The target is a DUF3515 domain-containing protein from Nocardioides, possibly a single domain of it. Its binding site combines helices, strands and loops, and the binder is a 118-residue nanobody.

Target sequence: MGPALVGCGGGDGGDGGGPVEVEAPDLAGADAAACASLLDDLPATLAGQEAREVSPGSAPAAAWGDPALVLTCGVAEPAGLDEFASCQVVDGVDWFVPPEQLDDPGGDVLMTTIGTRPRVSLLVPADLRGPTSSTALVELADPVKDDLEKVDRCG

Starting nanobody: QVQLQESGGGLVQAGGSLRLSCAASGSTSSIKFMGWYRQAPGKEREFVAAISRGGSTYYADSVKGRFTISRDNAKNTVYLQMNSLKPEDTAVYYCAVWLYSNPVFPYWGQGTQVTVSS

Backbone model:
């Protein structure tokens, strides 16, 4: 296969075919097992968005749609989370969203669970903010509650 | 900021129809989407339908063809016309309203019960 055959390998707005690139957290022990259990329980479609491959394939992550909703398991505590941070509760799962991301209507939102072990993030692309992202949170609630340990609650 | 008043729930025989309404008041010029979710006993809340300010509609597969969502922007009211109702449509139906300033976390109504008897 000749590399020159691909005359345009550049990034394009039509990014519905290739795997979603993710940064894989380094997990071990019980956290790795919990993330594996969560990933096995994730729906094939999320908020009507079709599953996509993730790269690297070993990452504790899943993706849906184009542009992609991306769930990553085993993420670090986000900056700005403190005991006074407001949280958003969806069907028994507590989420933190940086206020500046909510206030930016053209930007992506990275939301992160509060009080789960391991911690999970969901990246919501700007174009999917609204009923699609809200529905995604609703659909993720049972897998998150079933597969992850609840170690704290909002407030 | 936004208050929601749902109406139109009740008891209906299978095959029947109901029309739900949800009127929004308060800071309504900032509303981007209006819609409906439902929750049956012992089940997860699920998406039913949504409509944008511009009139684009979205439906769950389970209700497509039987339910119709519409909105009256002048009255800041969303409607859900539910036809050919089945016992599995029995649920509490929640109005949801998304603002431009917070499109991920909607305002929720208190819910209205729909019961479909066989």
């Amino acid at each position: 296969m000749g590399p020159a055959l691909v005359g345009c390998g550049g990034g394009d707005g039509g990014d519905g075919g290739g795997p979603v690139e993710v940064e894989a957290p380094d997990l071990a022990g019980a956290d790795a097992a919990a993330c594996a259990s969560l990933l096995d329980d994730l729906p094939a479609t999320l908020a009507g968005q079709e599953a996509r491959e993730v790269s690297p394939g070993s990452a504790p992550a899943a993706a849906w749609g184009d542009p992609a909703l991306v769930l990553t398991c085993g993420v670090a505590e986000p900056a700005g989370l403190d005991e006074f941070a407001s949280c958003q509760v969806v069907d028994g799962v507590d989420w933190f969203v940086p206020p500046e991301q909510l206030d930016d209507p053209g930007g992506d939102v990275l939301m992160t669970t509060i009080g789960t072990r391991p911690r999970v993030s969901l990246l919501v692309p700007a174009d999917l903010r609204g009923p699609t992202s809200s529905t995604a949170l609703v659909e993720l609630a049972d897998p998150v509650k079933d597969d992850l340990e609840k170690v704290d609650r909002c407030g | 900021q936004v208050q929601l008043q749902e109406s139109g729930g009740g008891l209906v025989q299978a095959g029947g129809s109901l029309r739900l309404s949800c009127a929004a008041s308060g800071s309504t010029s900032s509303i981007k989407f209006m819609g409906w979710y439902r929750q049956a006993p012992g089940k997860e809340r699920e998406f039913v339908a949504a409509i944008s300010r511009g009139g684009s509609t979205y439906y769950a597969d389970s209700v497509k063809g039987r339910f119709t969502i519409s909105r009256d922007n002048a009255k800041n009211t969303v409607y859900l016309q539910m036809n050919s109702l089945k016992p599995e449509d029995t649920a509490v139906y929640y109005c949801a309203v998304w603002l431009y300033s917070n499109p991920v976390f909607p305002y929720w109504g208190q819910g209205t019960q729909v019961t479909v008897s066989s």

Numbering runs sequentially along each chain, not by an antibody scheme. The nanobody's framework meets target Asp91 and Thr135, while its CDR3 loop lies across Arg129 to Ser134 and a largely hydrophobic patch around Val90, Val97 and Leu137. All structures and binding outcomes here are computed predictions, and none has been measured.

## Mutant 1: W98F and S101D

Binder Trp98 rests against target Gly130, Pro131 and Ser134 and hydrogen-bonds to that serine; binder Ser101 grazes target Leu102. Predicted affinity after both substitutions stands far below that of the starting design, which remains the current lead. No reliable pose emerges. Phenylalanine lacks the indole's hydrogen-bond donor, a possible cause, though the added charge may also matter.

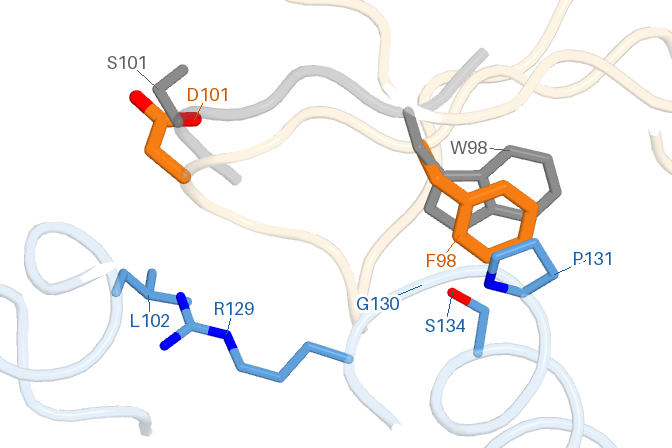
W98F and S101D on the earlier pose near target Leu102, Pro131 and Ser134, with old side chains gray, new ones orange and target residues blue. In every panel, a dashed line is a polar contact in that particular model; the discussion ignores those that don't recur across predictions.

## Mutant 2: S101Y and V104L

Ser101 is again replaced, along with binder Val104, which contacts target Met111 and Arg129 and makes a backbone hydrogen bond to Ser134. The mutant is predicted to bind much more loosely. The pose shifts: Tyr101 finds no lasting partner, while Leu104 reaches toward target Gln88, Val97 and Leu102, its backbone now bonding to Arg129. Either larger side chain may disturb the loop's seating.

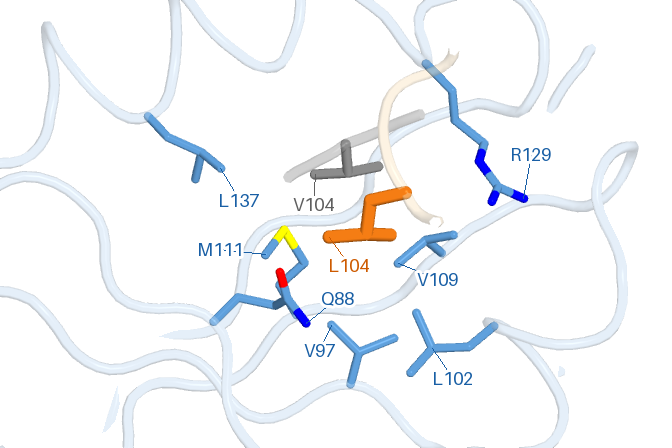
V104L among target Gln88, Val97, Leu102, Met111 and Arg129.

## Mutant 3: S101A and F105Y

Beside the lightly engaged Ser101, this pair alters binder Phe105, which nestles among target Gln88, Val90, Val97, Leu102, Met111 and Leu137. The modelled complex is far less stable, and its geometry is uncertain. A hydroxyl could be costly in such nonpolar surroundings, although S101A may contribute.

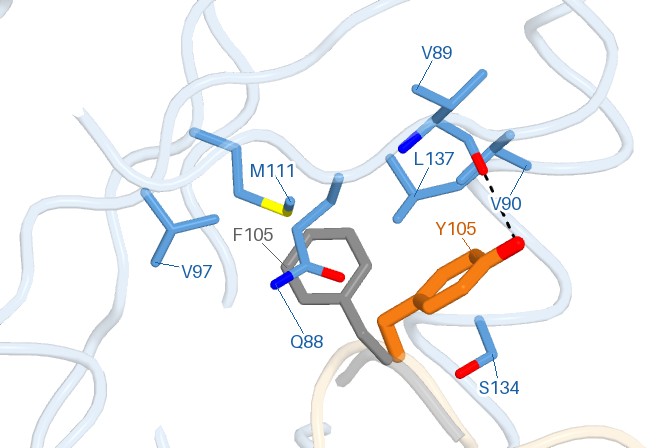
F105Y beside target Gln88, Val90, Val97, Met111 and Leu137.

## Mutant 4: P103E and F105Q

Binder Pro103 leans on target Arg129 and shares a backbone hydrogen bond with Gly130; Phe105 covers the hydrophobic patch. Once both substitutions are introduced, the predicted interaction weakens sharply, with no dependable pose. Glutamate could in principle pair with the arginine, so the polar amide replacing Phe105 is the likelier liability.

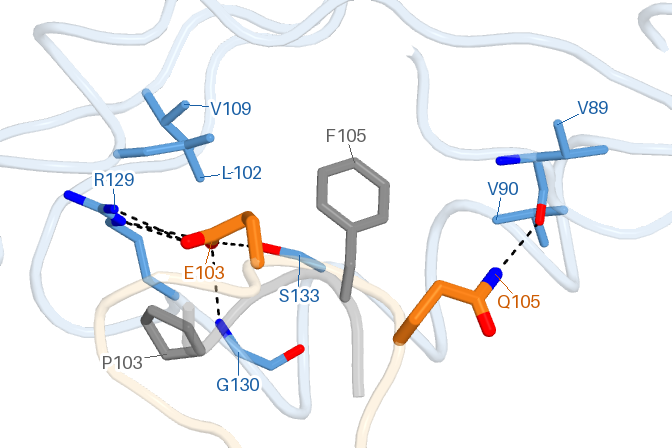
P103E and F105Q near target Val90, Leu102, Arg129 and Gly130.

## Mutant 5: F33L and F105Q

Here the replacement of Phe105 accompanies a change in CDR1, where binder Phe33 lies against target Gly130 and Pro131. The predicted outcome is a large loss of affinity. The nanobody again cannot be placed reliably, casting further suspicion on the shared glutamine.

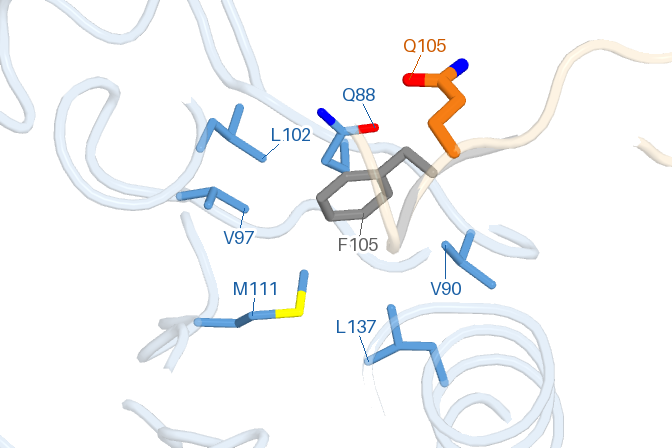
F105Q with target Gln88, Val90, Val97, Leu102, Met111 and Leu137.

## Mutant 6: F33Y and P103R

Binder Phe33 and Pro103 together contact the target stretch from Arg129 to Pro131. Computed affinity after these substitutions rises above that of the current lead, and both are carried forward. Tyr33 keeps the phenylalanine's contacts. Arg103 preserves the backbone bond to Gly130 and adds a hydrogen bond to the backbone of target Pro105, which may offset the nearby like charge of Arg129. Neither substitution can be credited alone.

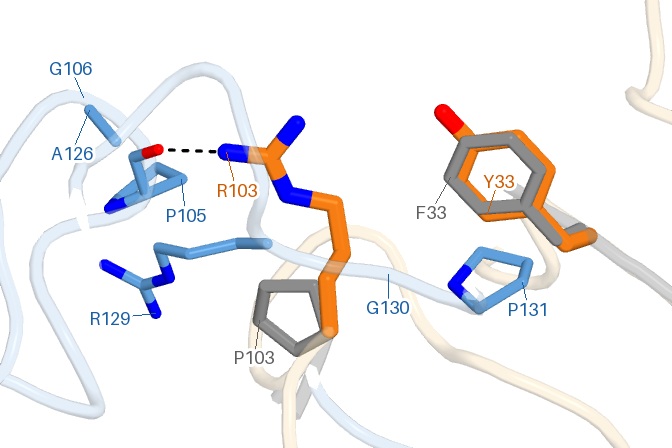
F33Y and P103R near target Pro105, Arg129, Gly130 and Pro131.

## Mutant 7: R103Y and F105N

Binder Arg103 bonds to the backbones of target Pro105 and Gly130, and binder Phe105 occupies the hydrophobic patch. This sequence is expected to bind far more loosely and yields no trustworthy pose. Asparagine is probably too small and polar for the patch, and losing the arginine may compound the damage.

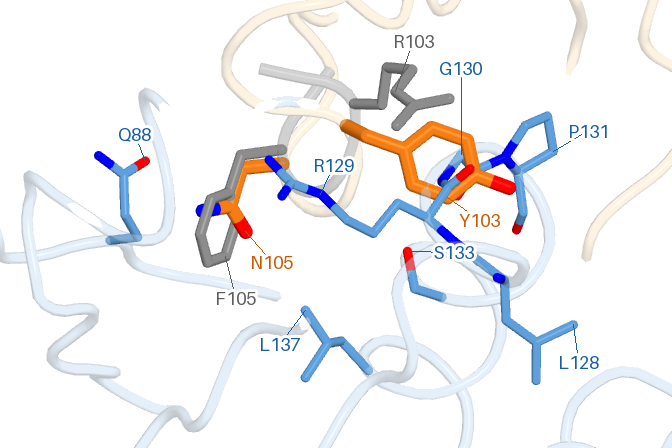
R103Y and F105N on the earlier pose near target Gln88, Arg129, Gly130 and Leu137.

## Mutant 8: Y33F and F105L

Binder Tyr33, against target Gly130 and Pro131, reverts to phenylalanine, while an aliphatic side chain replaces Phe105 on the patch. The predicted complex is much less stable. Phe33 touches only Pro131. Leu105 retains target Gln88, Val90 and Leu137 and meets Ser134, but misses Val97, Leu102 and Met111. Hydrophobicity without the ring's reach seems insufficient, though the reversion may share the blame.

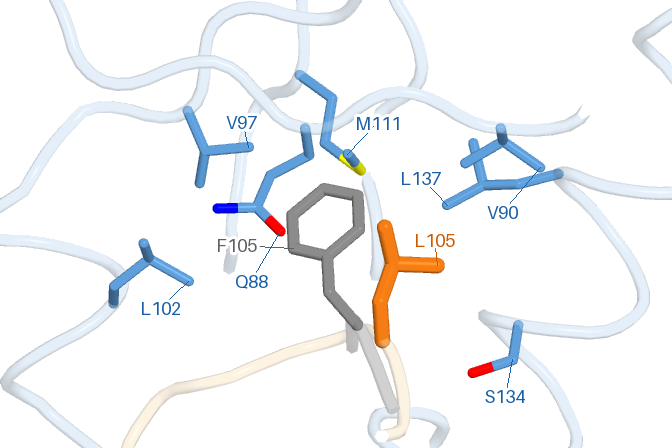
F105L among target Gln88, Val90, Val97, Leu102, Met111 and Leu137.

## Mutant 9: V104S

In the current lead, binder Val104 presses against target Leu102 and Arg129. With serine there, the modelled interaction weakens greatly. The backbone bond to Ser134 survives, Ser104 hydrogen-bonds to Arg129, and binder Trp98 and Arg103 gain contacts. These additions apparently cannot replace the valine's nonpolar packing.

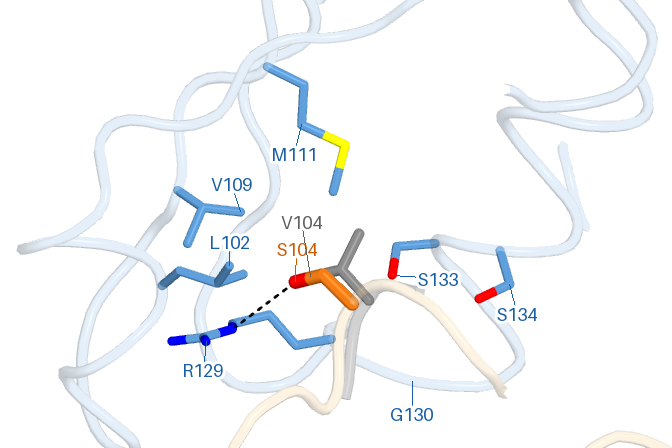
V104S near target Leu102, Arg129 and Ser134.

## Mutant 10: W98R and V104N

Binder Trp98 covers target Gly130, Pro131 and Ser134, while Val104 touches Leu102 and Arg129. A steep fall in affinity is predicted, and the pose is unresolved. Both substitutions trade hydrophobic surface for polar groups, so either could be responsible.

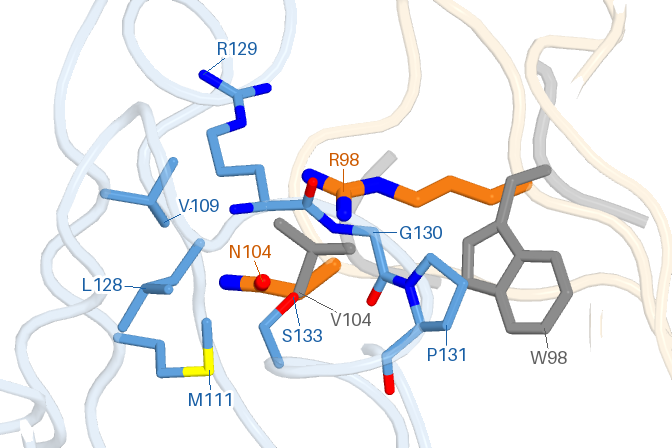
W98R and V104N on the earlier pose near target Met111, Arg129, Gly130 and Pro131.

## Mutant 11: F105Q and P106L

Binder Phe105 sits in the patch, and its neighbour Pro106 abuts target Ser134. Predicted affinity after this pair lies far below that of the current lead. No credible pose results, as with every mutant carrying Gln105; removing the proline may also loosen the loop.

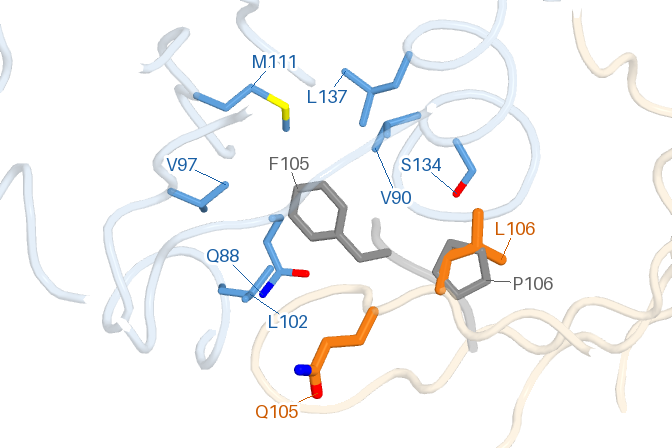
F105Q and P106L on the earlier pose near target Val90, Val97, Ser134 and Leu137.

## Mutant 12: S101I

Binder Ser101 only brushes target Leu102, Asp103 and Arg129. The isoleucine mutant is predicted to bind much more loosely. It adopts a different pose, in which Ile101 has no consistent partner. The serine's faint contacts do not explain so large an effect; a branched side chain may alter the loop's shape.

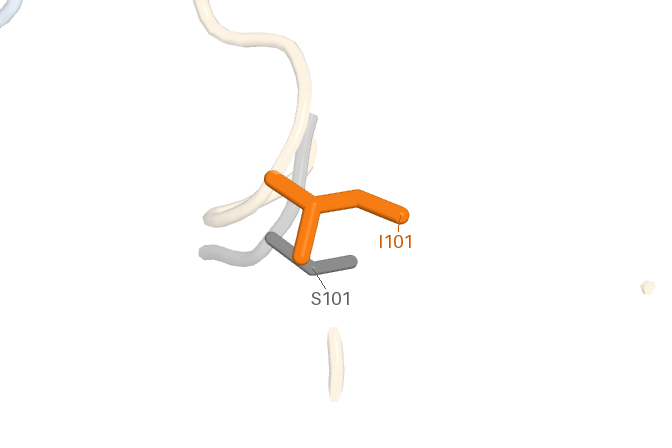
S101I with the old binder laid onto the new pose, and no target residue close enough to draw.

## Mutant 13: A50Y

Binder Ala50, in CDR2, touches target Pro131. Following A50Y, the computed complex is more stable, and the substitution joins the current lead. Tyr50 meets the same proline, plausibly covering it better, since aromatic rings stack well on proline. The gain comes despite binder Tyr37 losing its bond to the backbone of target Thr135, and binder Asn102 and Phe105 losing contact with Leu102 and Met111, respectively.

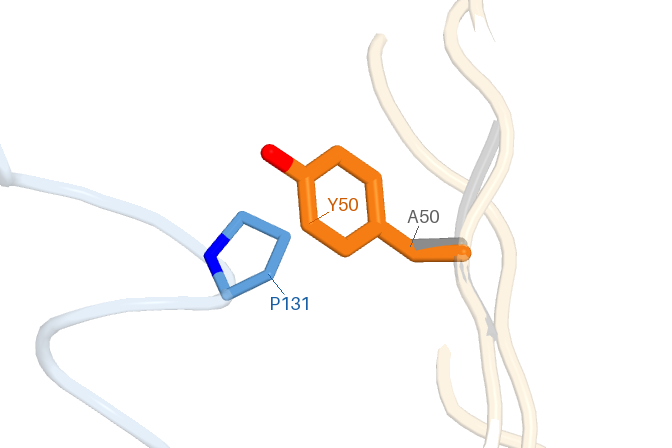
A50Y beside target Pro131.

## Mutant 14: S101N and R103D

Binder Ser101 skims target Leu102, while binder Arg103 bonds to target Pro105 and Gly130 but lies near the positive Arg129. Once both substitutions are introduced, the predicted interaction strengthens, and both are kept. Binder Asp103 gives up the Pro105 bond, retains the Gly130 bond and forms a salt bridge with Arg129. Asn101 stays peripheral. Binder Asn102 regains target Leu102, and Phe105 recovers Met111 and adds Trp95, although Trp98 leaves Gly130. Turning repulsion into attraction is the likely benefit, but the substitutions are not tested separately.

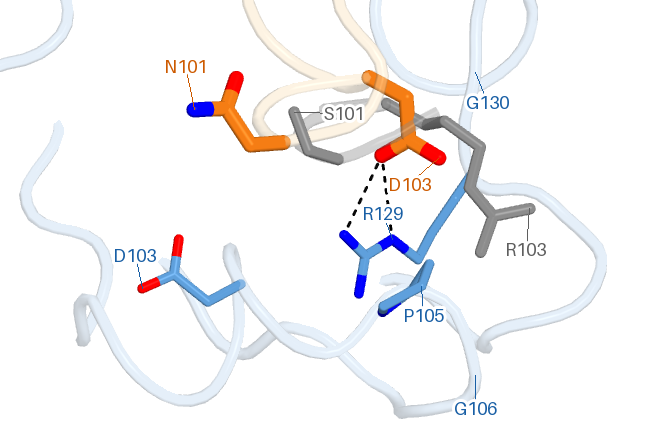
S101N and R103D near target Asp103, Pro105, Arg129 and Gly130.

## Mutant 15: W98F and P106W

Binder Trp98 contacts target Pro131 and hydrogen-bonds to Ser134, which binder Pro106 also touches. The prediction is a major loss of affinity, without a well-defined pose. Phenylalanine may forfeit the hydrogen bond, and tryptophan may crowd the serine; neither is adopted.

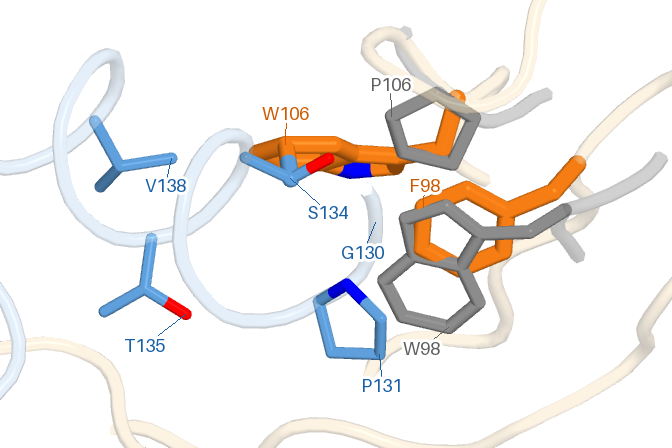
W98F and P106W near target Pro131, Ser134, Thr135 and Val138.

## What the target asks of a binder

The best design overall is mutant 14, which differs from the start by F33Y, A50Y, S101N and P103D. It is predicted to bind far better, with a confidently modelled interface.

Final sequence: QVQLQESGGGLVQAGGSLRLSCAASGSTSSIKYMGWYRQAPGKEREFVAYISRGGSTYYADSVKGRFTISRDNAKNTVYLQMNSLKPEDTAVYYCAVWLYNNDVFPYWGQGTQVTVSS

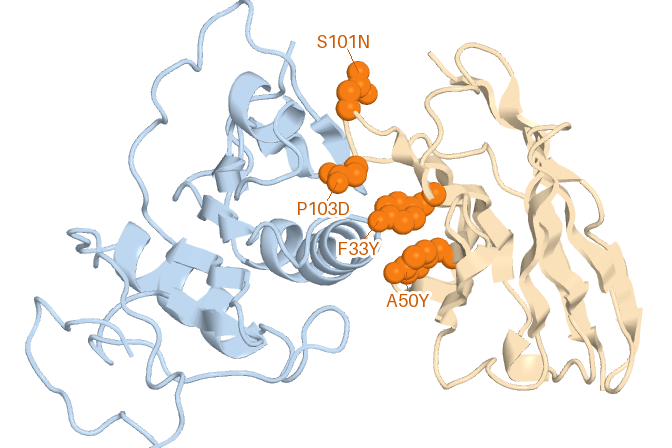
The final complex, with the target pale blue, the binder pale orange and side chains that differ from the start as orange spheres.

The predictions favor a hydrophobic CDR3 core: Phe105 on the target patch around Val90, Val97 and Leu137, Val104 against Leu102 and Arg129, and Trp98 and Pro106 at Ser134. Every mutant altering these binder residues fares much worse, although only V104S is tested alone.

Around this core, they favor binder tyrosines at 33 and 50 against target Pro131, and aspartate at 103 to pair with Arg129 while its backbone bonds to Gly130. The unvaried framework contributes Tyr37 and Phe47 at target Thr135, and Arg45 in a salt bridge with Asp91. Binder position 101 appears to suit a small, neutral, polar residue such as serine or asparagine. The changes to avoid are bulky hydrophobic side chains at 101, polar ones at 104, and loss of the phenyl ring at 105.